Client: The target is a DUF3019 domain-containing protein from Psychrosphaera.

Target sequence: MLFFKMITSFHSFGLIRRILFVFSTLCCVNSYAAEQQTTEDIFFKLKPHKCVSLHEGQQCFTKVKISWQTNIISDYCLYSSQQRPALYCWKNTQQGNIEHELNTNADVQFVLKQSPNIVISESILKVSWVYKKKQKSRLSWRLF

Starting nanobody, numbered sequentially: EVQLVESGGGLVQAGGSLRLSCVASGINFAINSFAWYRQPPGNERDWVATIRPRGIRYADSVKGRFTVSRDNAKNTLYLQMNSLEPEDTATYYCWDLTNFIWGQGTLVTVSS

Co-folded model of the target and the binder:
């Protein structure tokens, strides 16, 4: 009779250790689940990165190629500083490309946003010119 | 109306430190993304750093020396510049990536 009680205690003891082990593992998993995955760009390419006009202040016409990739499938929109509406939006993707024709006499910012309004990537099309206007040092006051 | 105003520029010796501020008004500062750009004398404007709600990125030339931070209660963006070099001489601009608004700039001059 004493030996059966010891054997039953031993098996019950093993079961208690298994329950405690499982409970400890669940605590670690809960801590792991608290991390948030953030959206990051893998690349954001703007080509060309310059638009050259003949004279300072003149409109510069160019076609830009924009390609991008991110680490998360989501909805994305591309914006330009020249207009309020998005240039293009992609749904349920993590990459895209577009060609965009523009005229400008100033630098143009391009911004990729994850819906609704999270900025992921940016680049700038710089405007330059062959001939500068004749002006005194005040030309440096034009900040853009 | 959205407005960005930079301050804290000035003359500093090489190896010194300087803290720039950009105060924003007329926007939802806490959810917007911002950047610092700089324009060296006679050169094109260069990207310095970007701060988004989800993270901060730096240009390689400033990484480890410059730190961007924000104070949402004060609607203020900061650029802490340490170990300044003469090549850091520029007009520094803050930029609202969400609204495409530039500040007017603040001049930093680093003497050798």
């Amino acid at each position: 009779m004493l030996f059966f009680k010891m054997i039953t205690s031993f098996h019950s003891f093993g079961l208690i250790r298994r329950i405690l082990f499982v409970f400890s593992t669940l605590c670690c998993v809960n801590s792991y689940a608290a991390e948030q995955q953030t959206t990051e760009d893998i690349f954001f390419k703007l080509k060309p990165h310059k638009c050259v006009s003949l004279h300072e202040g003149q409109q510069c016409f160019t076609k830009v190629k924009i390609s991008w990739q991110t680490n998360i499938i989501s909805d994305y929109c591309l914006y330009s500083s020249q207009q309020r509406p998005a240039l293009y939006c992609w749904k349920n993707t993590q990459q895209g490309n577009i060609e965009h024709e523009l005229n400008t006499n100033a630098d143009v910012q391009f911004v990729l946003k994850q819906s609704p309004n999270i900025v992921i990537s940016e680049s700038i099309l710089k405007v330059s010119w062959v001939y500068k206007k004749k002006q005194k040092s005040r030309l440096s006051w034009r900040l853009f | 109306e959205v407005q960005l105003v930079e301050s804290g520029g000035g003359l500093v010796q090489a190896g010194g430190s300087l803290r720039l501020s950009c105060v924003a008004s007329g926007i939802n500062f806490a959810i917007n993304s911002f950047a610092w750009y700089r324009q060296p004398p006679g050169n094109e404007r260069d990207w310095v750093a970007t701060i988004r709600p989800r993270g901060i990125r730096y240009a390689d030339s400033v990484k480890g020396r410059f730190t961007v931070s924000r104070d949402n209660a004060k609607n203020t963006l900061y650029l802490q510049m340490n170990s300044l070099e003469p090549e850091d001489t520029a007009t520094y601009y803050c930029w609202d990536l969400t609204n495409f608004i530039w500040g007017q700039g603040t001049l930093v001059t680093v003497s050798s």

Consultant: All structures and binding outcomes here are computed predictions, and none has been measured.

Client: Suppose I introduce Arg54→Tyr + Phe100→Ala into the nanobody. What happens to binding?

Consultant: Predicted binding decreases. These substitutions remove a CDR2 charge and a CDR3 ring, but neither design docks convincingly, so contacts cannot explain the drop.

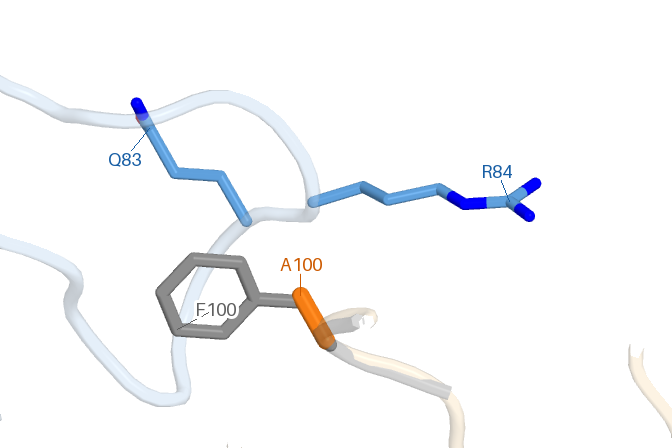
Phe100→Ala near target Gln83 and Arg84, with the old binder overlaid on the new pose (old side chain gray, new orange, target residues blue). These views use one predicted model apiece and draw its polar contacts as dashes; a bond that most other predictions lack is treated as absent in the text.

Client: Would Thr50→Lys + Arg52→Val be preferred over the starting design?

Consultant: No, the start is predicted to bind better. The positive charge moves within CDR2, but there is no reliable pose before or after to interpret.

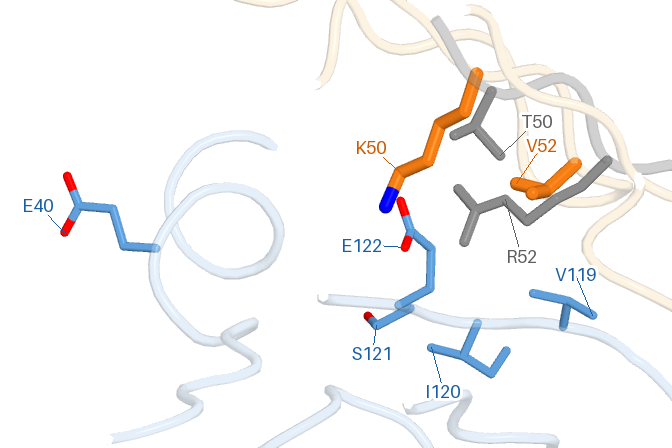
Thr50→Lys + Arg52→Val with target Glu40, Ile120 and Glu122.

Client: Is Arg54→Ile + Arg57→Ser deleterious to binding?

Consultant: Yes, it is predicted to be. CDR2 gives up positive charge and the docking remains uncertain, so the starting design is still the current lead.

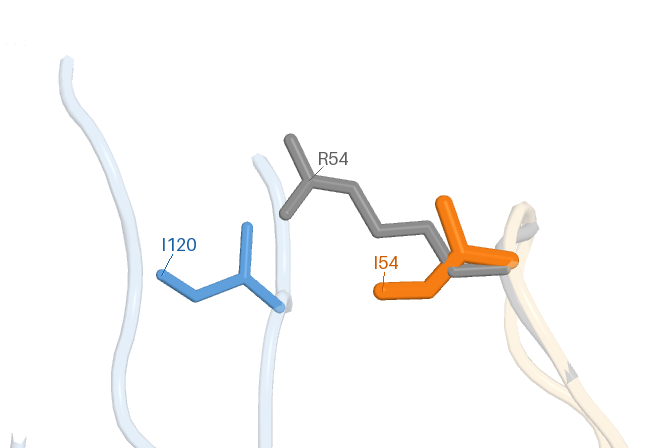
Arg54→Ile near target Ile120, with the old binder overlaid on the new pose.

Client: What happens with Ala35→Val + Thr98→Asn?

Consultant: Predicted binding increases greatly, and a well-defined pose appears. In CDR3, Asn98 hydrogen-bonds through its backbone to target Lys113, and engages both the backbone and side chain of target Asn117. An amide suits that role because it can donate and accept hydrogen bonds. Val35, in CDR1, has no consistent contact. Asn98 looks the likelier contributor, though the pair shares the credit. This becomes the current lead.

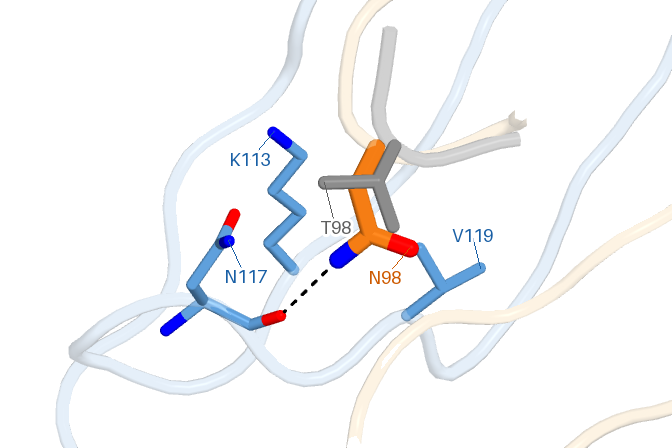
Thr98→Asn with target Lys113, Asn117 and Val119.

Client: Would Leu97→Tyr + Asn98→Asp be preferred over that?

Consultant: No, the current lead is predicted to bind far better, and the variant has no dependable pose. Its CDR3 neighbor Leu97 sits beside Asn98, against target Gln109, Val119 and Glu122, where tyrosine may be too bulky. Aspartate keeps asparagine's shape but cannot donate a side-chain hydrogen bond, which may matter at target Asn117.

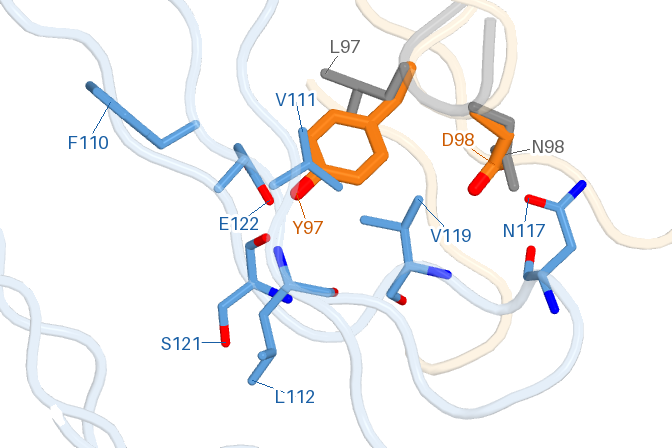
Leu97→Tyr + Asn98→Asp overlaid on the earlier pose, near target Val111, Asn117 and Val119.

Client: Is Arg54→Leu + Phe100→Lys deleterious?

Consultant: Yes, severely so in the prediction, and the docking becomes uncertain. Arg54 only grazes target Thr38, whereas Phe100 rests against target Tyr79, Ser80, Ser81, Gln109 and Val111. Placing a charge on that uncharged patch is the more plausible problem.

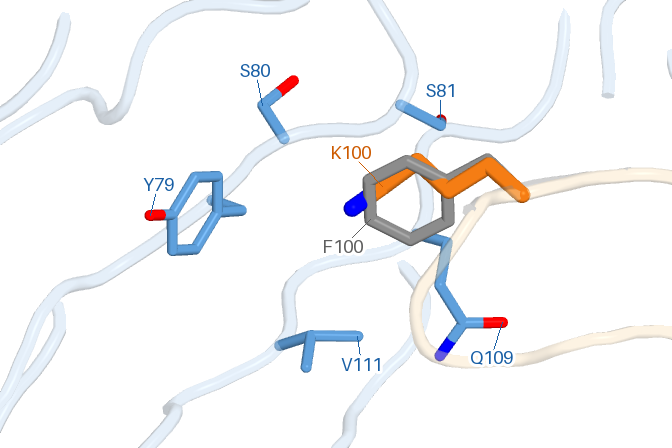
Phe100→Lys overlaid on the earlier pose, near target Tyr79, Ser81 and Val111.

Client: If I introduce Arg52→Lys + Leu97→Pro, what happens?

Consultant: Predicted binding stays about the same. Lys52 keeps arginine's hydrogen bond to the backbone of target Ile120 and adds a salt bridge to target Asp41. Pro97 retains only Val119 among leucine's target partners. As the pose shifts, binder Trp95 gains packing on target Val111 and Glu122, while binder Tyr37 loses its hydrogen bond to target Gln109. Gains and losses seem to cancel, and neither substitution is carried forward.

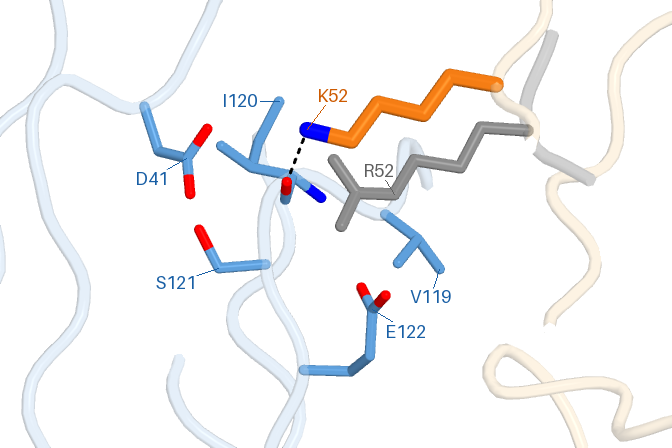
Arg52→Lys with target Asp41, Ile120 and Glu122.

Client: Would Leu97→Ile + Phe100→Tyr be preferred over the current lead?

Consultant: No, it is expected to bind far worse, with no trustworthy pose. Both substitutions look conservative, but both alter packed side chains. Isoleucine branches closer to the backbone beside target Val119, and tyrosine adds a hydroxyl at the patch around target Tyr79. Either might spoil the fit.

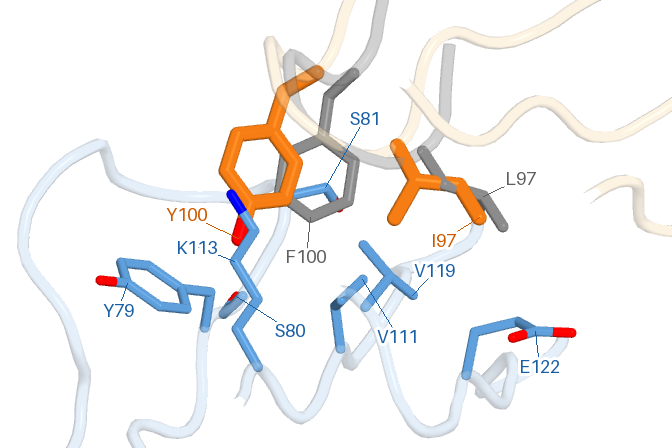
Leu97→Ile + Phe100→Tyr with target Tyr79, Val111 and Val119.

Client: Is Leu97→Phe + Phe100→Ile deleterious?

Consultant: Yes, the predicted loss is large, and the pose is again unresolved. The ring and the aliphatic side chain effectively trade places over target Val119 and Val111. Both positions stay hydrophobic, suggesting that shape matters as well.

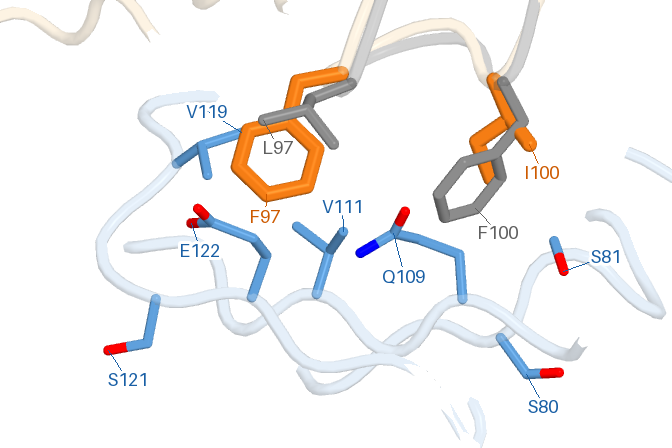
Leu97→Phe + Phe100→Ile overlaid on the earlier pose, near target Gln109, Val111 and Val119.

Client: What does Ile56→Thr + Phe100→Met do to binding?

Consultant: Predicted binding increases. Position 56, in CDR2, has no consistent target contact either way. Met100 exchanges phenylalanine's packing for light touches on target Ser80, Gln83, Arg84 and Lys113. The pose shifts, bringing framework Glu44 against target Asn105 and Ala106, but also framework Asp46 near the like-charged target Asp107. Binder Leu97 leaves target Gln109, and binder Asn98 loses a hydrogen bond to target Asn117. Flexible methionine may permit better overall seating, though the contacts don't clearly explain the gain. This is now the current lead.

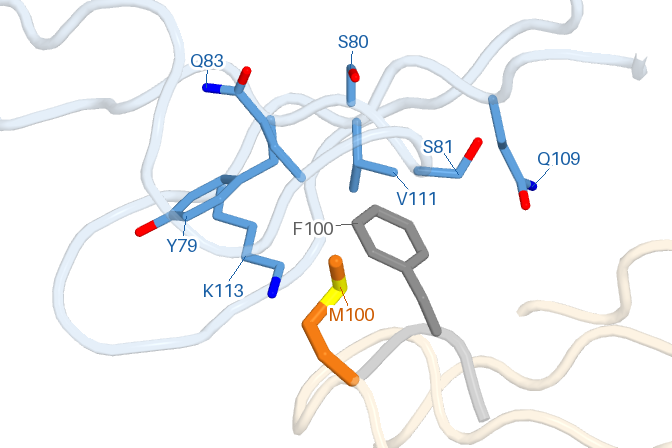
Phe100→Met with target Ser80, Gln83 and Lys113.

Client: Would Arg57→Asp + Leu97→Phe be preferred over it?

Consultant: No, the current lead is predicted to bind far better, and the variant fails to dock convincingly. Arg57 forms a salt bridge with target Glu122, which aspartate would repel. Phenylalanine may also crowd the spot where Leu97 meets target Val119 and hydrogen-bonds through its backbone to target Lys113.

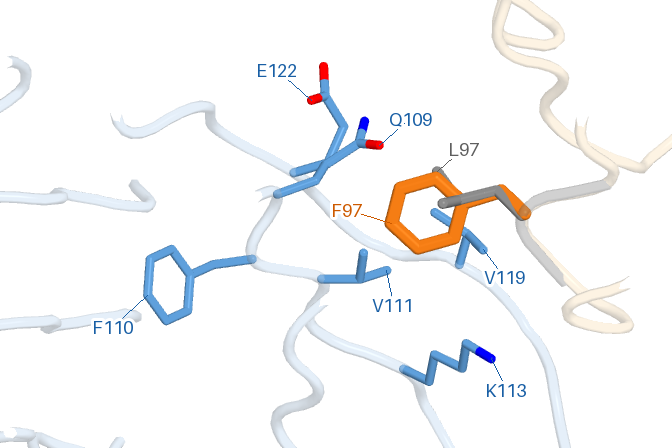
Leu97→Phe overlaid on the earlier pose, near target Lys113, Val119 and Glu122.

Client: Is Thr50→Tyr + Arg52→Leu deleterious?

Consultant: Yes, strongly so in the model, with no clear pose left. Thr50 hydrogen-bonds to target Gln109 and nestles against target Glu122, where tyrosine may not fit. Leucine's side chain cannot replace the hydrogen bond from Arg52 to the backbone of target Ile120.

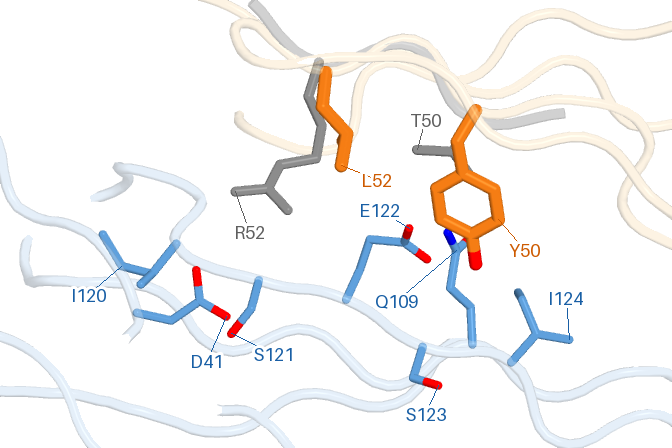
Thr50→Tyr + Arg52→Leu overlaid on the earlier pose, near target Gln109, Ile120 and Glu122.

Client: Suppose I introduce Thr50→Glu + Leu97→Ala. What happens?

Consultant: Predicted binding decreases. Glu50 loses threonine's hydrogen bond to target Gln109 and puts a negative charge beside target Glu122. Ala97 still reaches target Val119 but loses the backbone bond to target Lys113. In the shifted pose, binder Asp46 pairs with target Lys126 and binder Met100 settles on target Tyr79 and Ser80. That apparently cannot offset the repulsion and lost contacts, which include those of framework Tyr37 and Glu44.

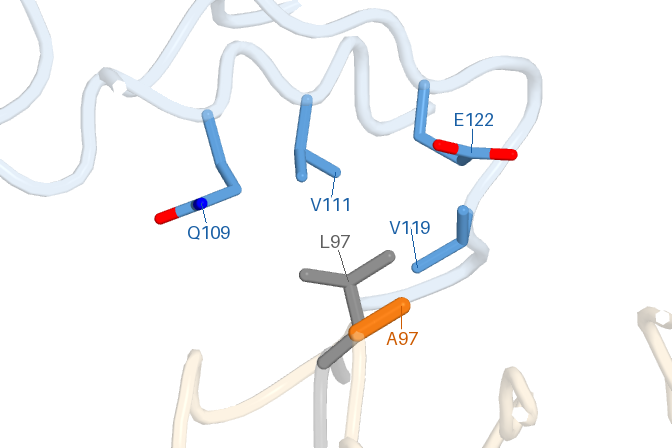
Leu97→Ala with target Gln109, Val111 and Val119.

Client: Would Ser33→Pro + Leu97→Gly be preferred over the current lead?

Consultant: No, predicted binding is far weaker and the pose is uncertain. Ser33 in CDR1 and Leu97 in CDR3 both lean on target Val119. Proline constrains the backbone, while glycine removes a side chain and adds flexibility, so both contacts may suffer.

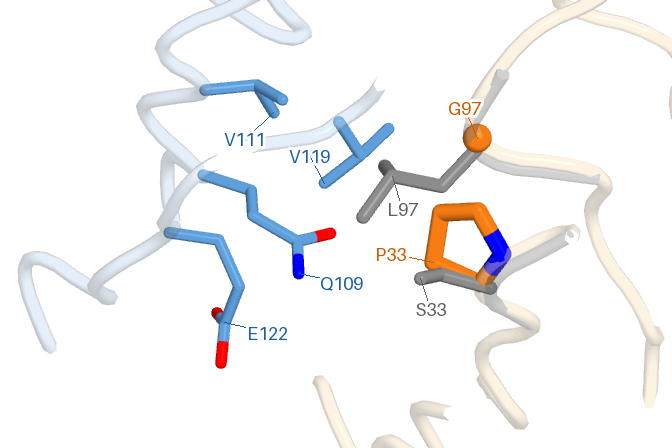
Ser33→Pro + Leu97→Gly overlaid on the earlier pose, near target Val111, Val119 and Glu122.

Client: Is Arg57→Tyr + Asn99→Met deleterious?

Consultant: Yes, the computed penalty is large, and no reliable pose remains. Tyrosine cannot make Arg57's salt bridge to target Glu122, and methionine is a poor substitute for Asn99, in CDR3, as a hydrogen-bond partner of target Asn117. Either loss could contribute.

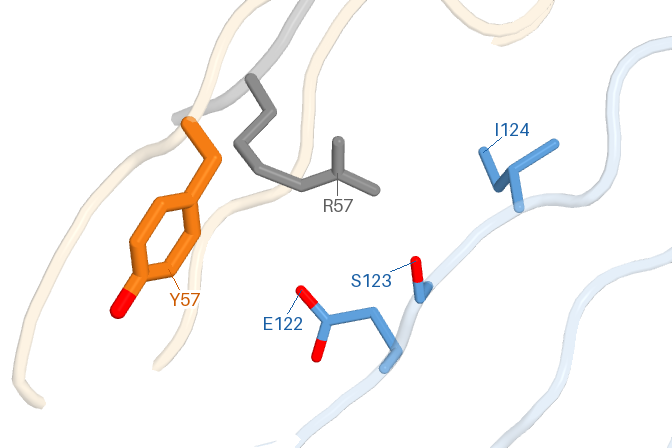
Arg57→Tyr with target Glu122, Ser123 and Ile124.

Client: What happens with Val35→Thr + Asn99→His?

Consultant: Predicted binding increases. Val35 only brushes target Gln109, whereas threonine, similar in shape but bearing a hydroxyl, both packs against it and hydrogen-bonds to it. His99 gives up the hydrogen bond to target Asn117 and lightly touches that residue and target Lys113. Framework Gly42 and Asn43 gain hydrogen bonds to target Lys133, and binder Trp95 gains contact with target Val111. Thr35 offers the clearer explanation, though it is not isolated. This becomes the current lead.

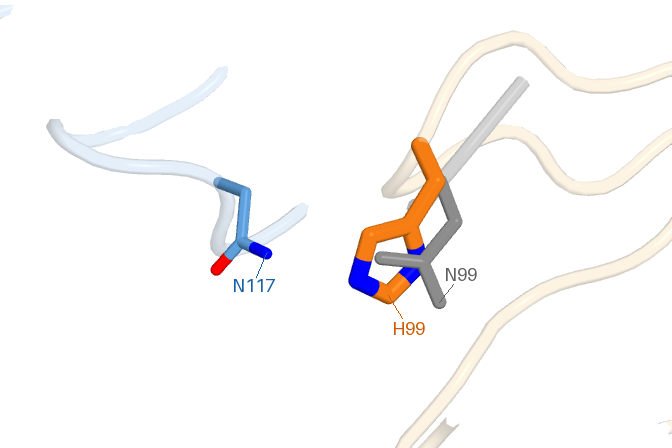
Asn99→His with target Asn117.

Client: Would Leu97→Gly + Ile101→Tyr be preferred over that?

Consultant: No, the current lead is predicted to bind far better, and the variant has no settled pose. Leu97 now lies against target Val111, Val119 and Glu122, and glycine would forfeit that side-chain packing. Ile101, in CDR3, only skims target Arg84, so losing leucine is the likelier cause.

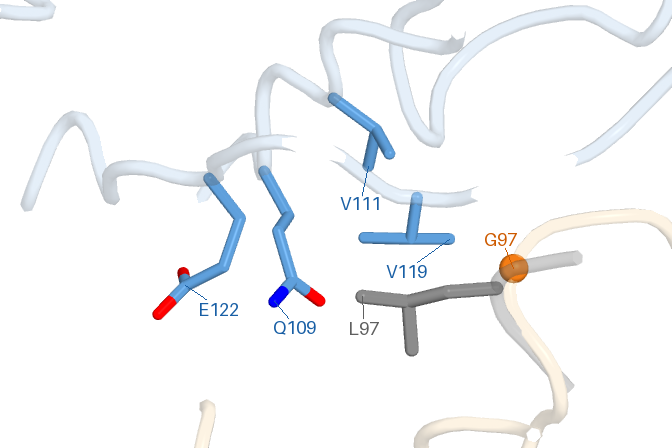
Leu97→Gly overlaid on the earlier pose, near target Val111, Val119 and Glu122.

Client: Which design is best overall?

Consultant: The one carrying Ala35→Thr + Ile56→Thr + Thr98→Asn + Asn99→His + Phe100→Met. It has a confidently modelled interface and is predicted to bind far better than the start.

Final sequence: EVQLVESGGGLVQAGGSLRLSCVASGINFAINSFTWYRQPPGNERDWVATIRPRGTRYADSVKGRFTVSRDNAKNTLYLQMNSLEPEDTATYYCWDLNHMIWGQGTLVTVSS

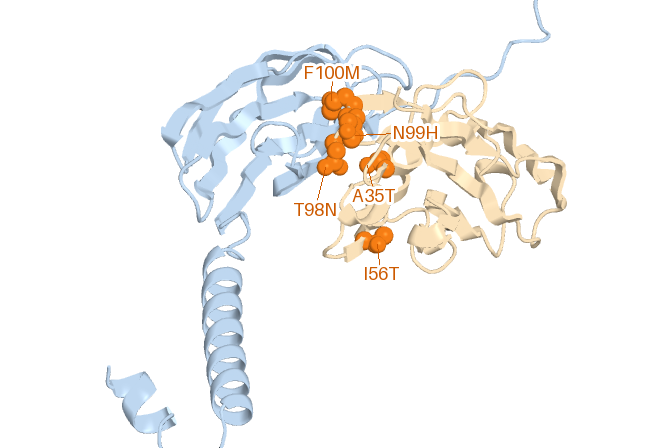
The final complex, with the target pale blue, the binder pale orange and side chains that differ from the start as orange spheres.

Client: What does this target want from a binder?

Consultant: The predictions favor hydrophobic packing on its strands, bordered by hydrogen bonds. In CDR3, Trp95 and Leu97 cover target Val111, Leu97 also reaches target Val119, Asn98 engages target Lys113 and Asn117, and flexible Met100 rests on target Tyr79. Ser33 also supports target Val119.

Target Gln109 is best served by hydroxyls, supplied by binder Thr35, Tyr37 and Thr50. CDR2 favors positive side chains: Arg57 for target Glu122, and arginine or perhaps lysine at 52 for the backbone of target Ile120. The framework contributes too, with Gly42 and Asn43 at target Lys133, Glu44 at target Asn105 and Ala106, and Arg45 and Trp47 at target Asp107.

The predictions disfavor acids at binder positions 50, 57 and 98, rings at 50 or 97, glycine or isoleucine at 97, and lysine at 100. Every substitution came paired with another, so these preferences for individual positions remain inferences.